# Fitting a nanobody to the strand and helix of a YcfA-like protein

This site on a bacterial YcfA-like protein poses a mixed chemical problem. A strand offers backbone groups for hydrogen bonding, while the helix beside it sets nonpolar side chains among charged ones. A binder has to cover the greasy surface without leaving buried polar groups unpaired.

Target sequence: MWYYNFVTKRQKRLEKVRNNPKNVRFEELDQLLLEFGFKRRQPRSGSSHFIYIRGQLRLTIPMNRPHLREVYVKSVVKLLDEIENE

Starting nanobody (VHH): QVQLVESGGGLVQAGGSLTLSCVASGRTSNVLAMGWFRQAPGKEREFVAAIARFNDDTNYADSVKGRFTISRDDAKNTVYLQMNSLKPEETAVYYCAASNELGPFPRPIEYDYWGQGTQVTVSS

Here is the predicted structure of the unmutated complex.
Amino acid sequence: MWYYNFVTKRQKRLEKVRNNPKNVRFEELDQLLLEFGFKRRQPRSGSSHFIYIRGQLRLTIPMNRPHLREVYVKSVVKLLDEIENE
Amino acid sequence: QVQLVESGGGLVQAGGSLTLSCVASGRTSNVLAMGWFRQAPGKEREFVAAIARFNDDTNYADSVKGRFTISRDDAKNTVYLQMNSLKPEETAVYYCAASNELGPFPRPIEYDYWGQGTQVTVSS
Repeated sequence: MWYYNFVTKRQKRLEKVRNNPKNVRFEELDQLLLEFGFKRRQPRSGSSHFIYIRGQLRLTIPMNRPHLREVYVKSVVKLLDEIENE
Repeated sequence: QVQLVESGGGLVQAGGSLTLSCVASGRTSNVLAMGWFRQAPGKEREFVAAIARFNDDTNYADSVKGRFTISRDDAKNTVYLQMNSLKPEETAVYYCAASNELGPFPRPIEYDYWGQGTQVTVSS
């Protein structure tokens, strides 16, 4: 079933991020959030952060290079784990 | 829908200590931060402290730094405010607030749910 492949791919991406939170690029977390059903809002001109909306949830993610802050990545992973267990 | 119930308010002498508690219930999976605000008679509601759910990131009003400590117990969906060295001007109704946003932001507009408040009275 095609949705089975989508869930497996998303789960593998989540596991990759969970296992190495110090080395997560913005693009990786962006893709993961989109796969979990978050919608990215366009930032204001000159803004260094992006806003993601899913239902009532709102995540503001600061853009850092080359990798996102570890503590923020870990917090998002914990949130996504809770979403999966619903 | 999220419900917030504060407890722990009361009368305390200046220099004393008090611990406030706030229990969240309902759809708490949407609660990504919790905090405390206070309102004295005739004044605007002001920020006291907030804590993010997953990473212990905290934010304190300058007037309480070093005297107040916010903490959380995820298993109980509860946030605590330890208030030490209390001053008479800290007499107010203290409100628990919760946010659907991942960040301990200091503005009331960032908070989606509010408790009924608990009275703290600091006598001189």

Nothing here is measured in a lab: the structures are computed, and each effect is judged by how a prediction model rates the interface. Residues are numbered sequentially along each chain, with no antibody numbering scheme. Each round makes its substitutions in the running best, which is initially the starting nanobody.

## The target strand and the charge on the helix

Round 1 combines R53K in CDR2 with L102T in CDR3. Binder R53 forms a salt bridge with target E82, while binder L102 shares a backbone hydrogen bond with target R58 and nestles against L59, Y72 and S75. Predicted affinity decreases sharply, and the model cannot place the variant reliably. Lysine's shorter reach or threonine's smaller nonpolar surface could be responsible, and this pair does not separate them.

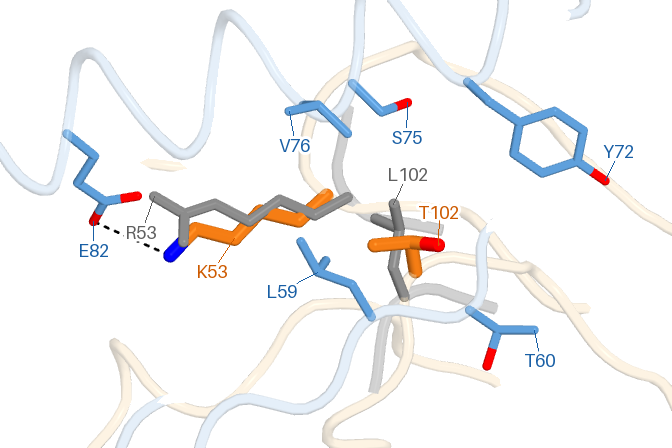
Binder substitutions R53K and L102T near target L59, Y72, S75 and E82, with old side chains in gray, new ones in orange and target residues in blue. In every panel, a dashed line is a polar contact in that particular model; a bond that most other predictions lack is treated as absent in the text.

Round 2 makes N100V alone. Binder N100, in CDR3, rests against target Q56, and its backbone hydrogen-bonds to that of target R58. The variant scores far below the running best and has no dependable modelled position. Valine could in principle make the same backbone bond, so the side chain probably matters, perhaps by helping the loop hold its shape.

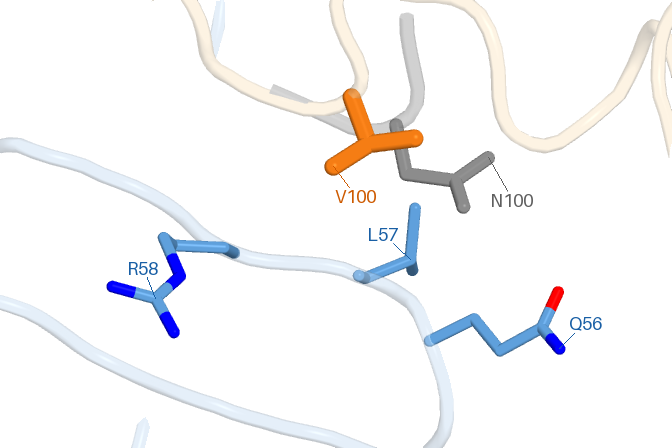
Binder substitution N100V beside target Q56, L57 and R58.

Round 3 pairs R53T with N100G, changing the binder residues that meet target E82 and target Q56 and R58, respectively. The pair is predicted to be strongly deleterious, and no trustworthy complex emerges. Threonine cannot form a salt bridge and glycine may loosen CDR3, so either could contribute.

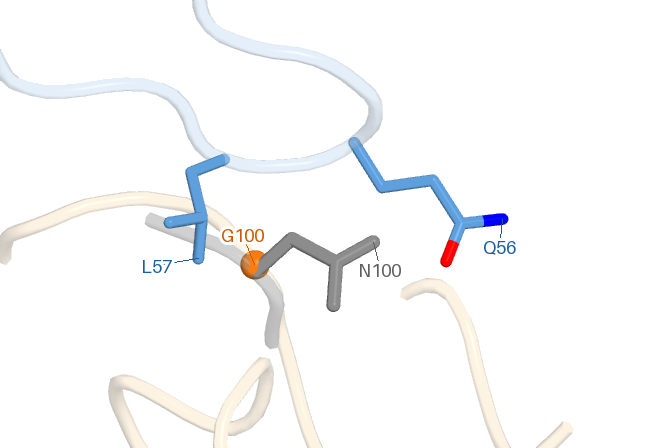
N100G near target Q56 and L57, with the variant laid onto the earlier design's pose.

In round 4, N100S and L102V alter the binder residues whose backbones pair with target R58. By the model, this variant is much less likely to bind, and its placement is uncertain. Serine stays polar and valine stays nonpolar, but both are shorter than the residues they replace, which suggests that matching chemical class is not enough here.

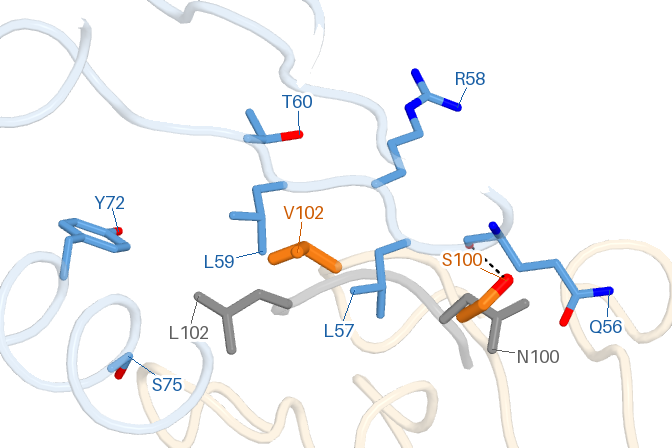
N100S and L102V alongside target Q56, R58, L59, Y72 and S75.

Round 5 tries N100T with E101G. Next to N100's contacts with target Q56 and R58, binder E101 lies along R58 and hydrogen-bonds to target T60. The modelled interface deteriorates greatly, leaving no reliable contacts to read. Branching at position 100 or the missing side chain at 101 might upset the pairing with the strand. The starting nanobody remains the running best.

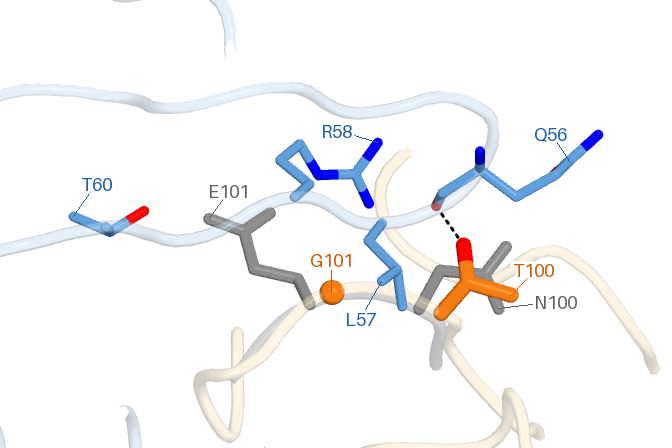
N100T and E101G with target Q56, L57, R58 and T60.

## CDR2 at the helix and CDR1 at the strand's end

Round 6 makes N55G in CDR2, where the asparagine hydrogen-bonds to target S75. Predicted affinity increases, and the substitution is carried forward. Glycine itself makes no lasting contact, but binder D57 gains a salt bridge with target R69 and touches V71, while binder L102 now reaches target V76. Removing the asparagine may let these residues settle closer to the target. A hydrogen bond in a model does not prove that its residue is the best choice.

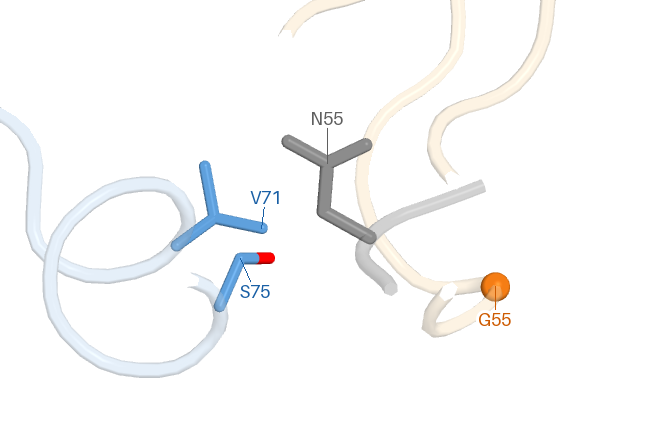
N55G opposite target V71 and S75.

Round 7 brings N30S and G55V. Binder N30, in CDR1, hydrogen-bonds to target Q56 and leans on L57, whereas G55 has no consistent partner. The pair is predicted to be beneficial, and both substitutions enter the running best. S30 keeps the bond to Q56 but leaves L57, and V55 fits against target V71, K74 and S75. Binder F54 loses touch with S75, and binder Y113 regains a hydrogen bond to Q56 seen in the starting design. Added nonpolar contact with the helix is a plausible cause, although neither substitution can be credited alone.

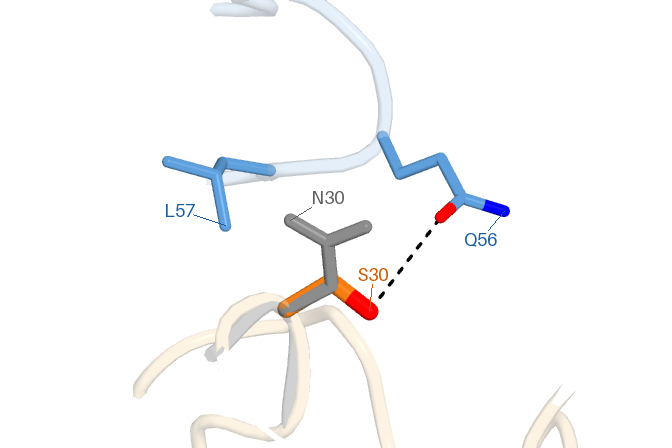
N30S next to target Q56 and L57.

Round 8 introduces S30K and N100R at binder positions that both contact target Q56. The variant falls far below the running best, and the model finds no convincing arrangement for it. Long, positively charged side chains may crowd this spot or be repelled by target R58.

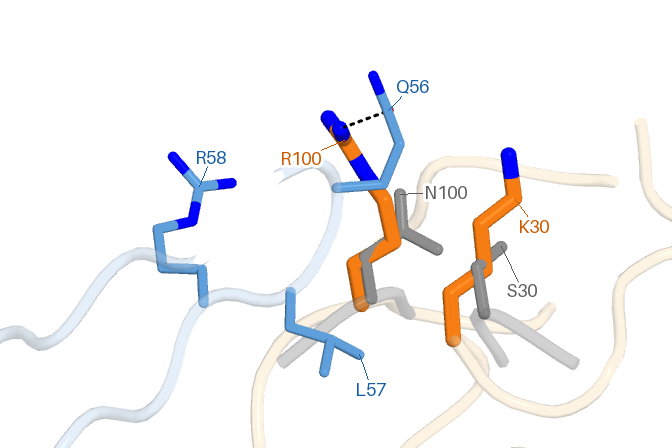
S30K and N100R around target Q56, L57 and R58.

## The seam between strand and helix, and its rim

Round 9 makes L102T by itself. The binder's leucine now touches target L59 on the strand and Y72, S75 and V76 on the helix. Predicted affinity decreases steeply, with no reliable complex to inspect. Threonine is shorter, more polar and branched close to the backbone, so it probably fills this largely nonpolar seam poorly.

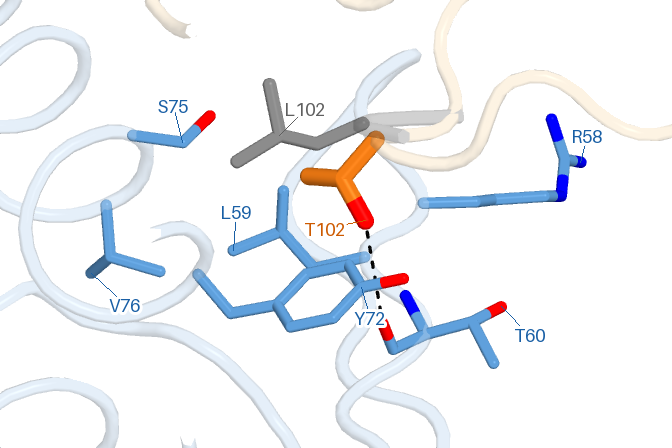
L102T among target R58, L59, Y72, S75 and V76.

Round 10 makes D57F, replacing the CDR2 aspartate that pairs with target R69 and rests on V71. The modelled interface deteriorates, though less severely than in round 9. F57 contacts target V71 and Y72, but the salt bridge is gone. Binder V55 also loses V71, and binder L102 loses Y72 and V76. New contacts from binder E101 to target L59 and the T60 backbone, and from binder F105 to T60, do not compensate. The ring seems to cost a useful charge pair while disturbing its neighbours.

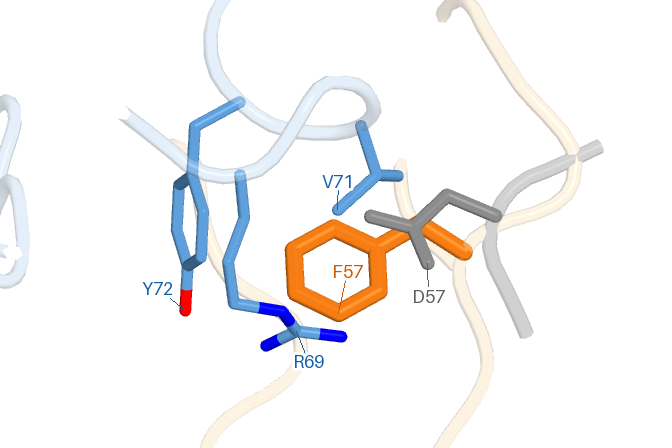
D57F near target R69, V71 and Y72.

Round 11 combines N100S with E110I. Binder N100 sits against target Q56 and pairs with the R58 backbone, while binder E110 only grazes R58. The combination is predicted to be highly deleterious, and its binding geometry is unresolved. Serine may fail to support the loop, or removing a negative charge near R58 may matter.

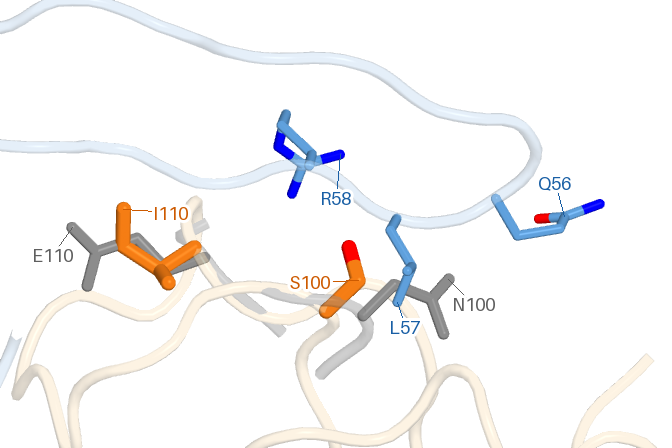
N100S and E110I with target Q56, L57 and R58.

Round 12 makes S30Y, replacing the CDR1 serine that hydrogen-bonds to target Q56. It scores far below the running best. Y30 gives up that bond, lies against target L57 and hydrogen-bonds to target E86. Binder F54 and E101 gain packing against target S75 and T60, respectively. However, binder D57 loses its salt bridge, and binder V55 and L102 part from target S75 and Y72. Accommodating the large ring may shift the whole nanobody, so local gains come at a cost elsewhere.

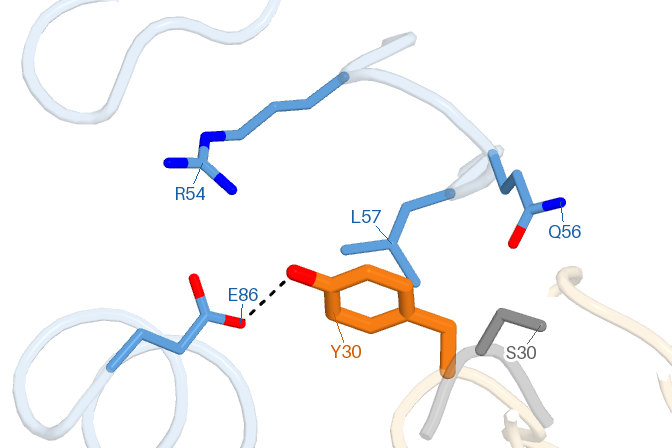
S30Y amid target R54, Q56, L57 and E86.

## CDR3 and the neighbouring aromatic contact

Round 13 makes N100Y and L102Y, at the binder positions that rest on target Q56 and fill the seam beside target L59. By the model, binding becomes far less likely, and the variant cannot be positioned with confidence. Bulky rings could keep CDR3 too far from the strand for backbone hydrogen bonding.

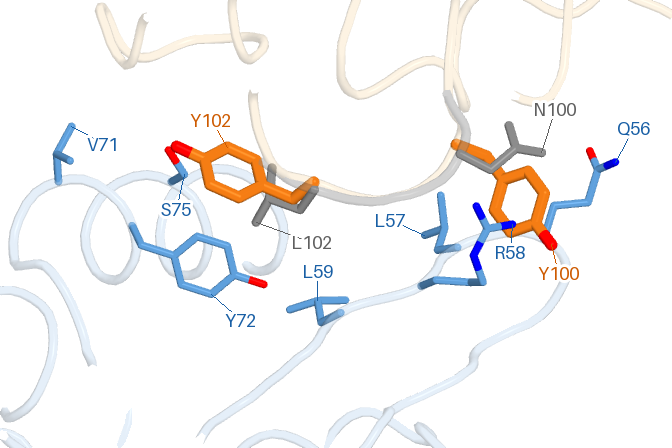
N100Y and L102Y near target Q56, R58, L59 and Y72, with the variant laid onto the earlier design's pose.

Round 14 pairs N100L with D112T. Both original residues engage target R58, N100 through the backbone and D112 through a salt bridge. There is a large decrease in predicted affinity, and the contacts are too uncertain to interpret. Leucine is about the size of asparagine but lacks its amide, and threonine lacks aspartate's charge, so either loss of polar chemistry could be responsible.

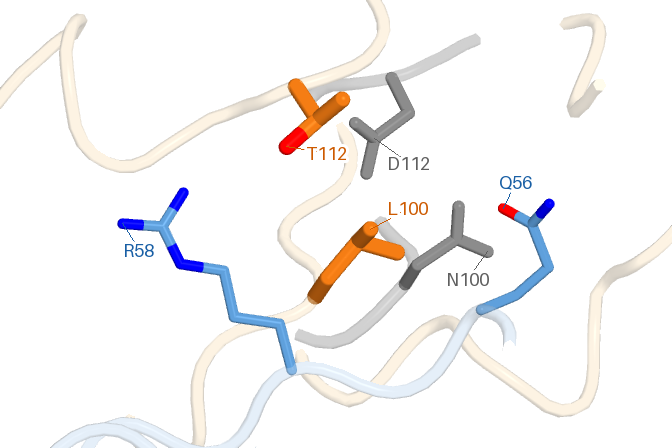
N100L and D112T beside target Q56 and R58.

Round 15 makes F54W and G103Y. Binder F54 lies across target K78, L79 and E82, and binder G103 just brushes target Y72. The modelled interface deteriorates greatly. W54 keeps its partners and adds target S75, while Y103 only skims target R69. Binder E101 gains contacts with target L59 and the T60 backbone, but binder V55 loses V71 and S75, and binder Y113 loses its bond to Q56. Extra bulk at either position may displace neighbours that already fit.

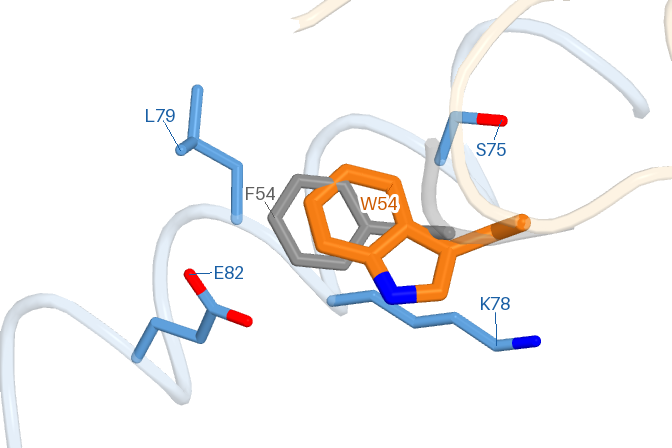
F54W against target S75, K78, L79 and E82.

Round 16 makes L102V alone, shortening the side chain that touches target L59, Y72, S75 and V76. The substitution is predicted to be strongly deleterious, and the model settles on no credible complex. Since nonpolar valine fares poorly just as threonine does, leucine's reach and shape probably matter beyond its hydrophobicity.

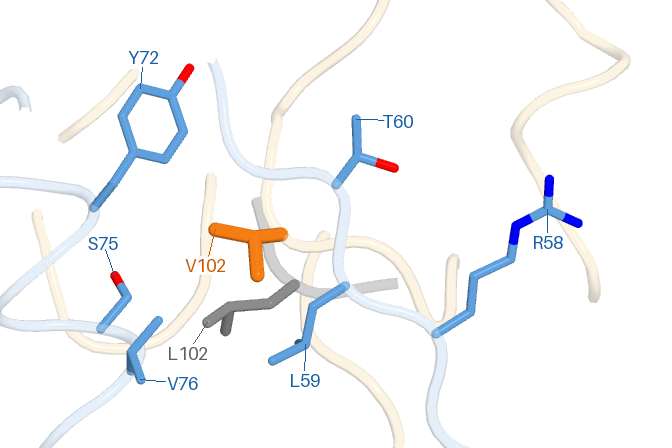
L102V surrounded by target R58, L59, Y72, S75 and V76.

## The whole interface

The best design is the one from round 7, which differs from the start by N30S and N55V, the latter reached through glycine. It scores far above the starting nanobody, although the model is only moderately confident in its interface.

Final sequence: QVQLVESGGGLVQAGGSLTLSCVASGRTSSVLAMGWFRQAPGKEREFVAAIARFVDDTNYADSVKGRFTISRDDAKNTVYLQMNSLKPEETAVYYCAASNELGPFPRPIEYDYWGQGTQVTVSS

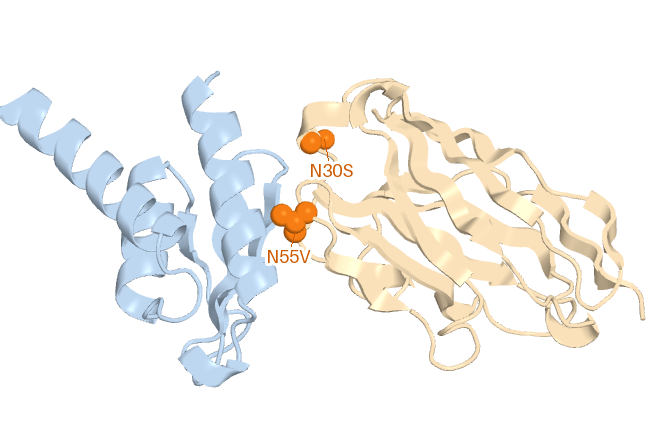
The final complex, with the target in pale blue, the binder in pale orange and the side chains from N30S and N55V as orange spheres.

The predictions favor a CDR3 that pairs its backbone with target R58 through N100 and L102. Position 102 appears to need leucine's nonpolar reach between strand and helix, as threonine and valine each score far lower. Asparagine is the safest choice at 100, since every variant replacing it fares much worse, though only valine is tested alone. Acidic E101 and D112 complement target R58 in the final model, but their individual contributions are unresolved.

Along the helix, the favored binder keeps a negative charge at 57 for target R69, a compact residue such as valine at 55, and nonpolar L32 and F54 against target L79. Binder R53 pairs with target E82, although no round isolates it. At the strand's end, a small polar residue at binder position 30 joins Y113 in hydrogen bonding to target Q56. The predictions argue against aromatic rings at binder positions 30 and 57, enlarging 54 and 103 together, and short, branched side chains at 100 or 102.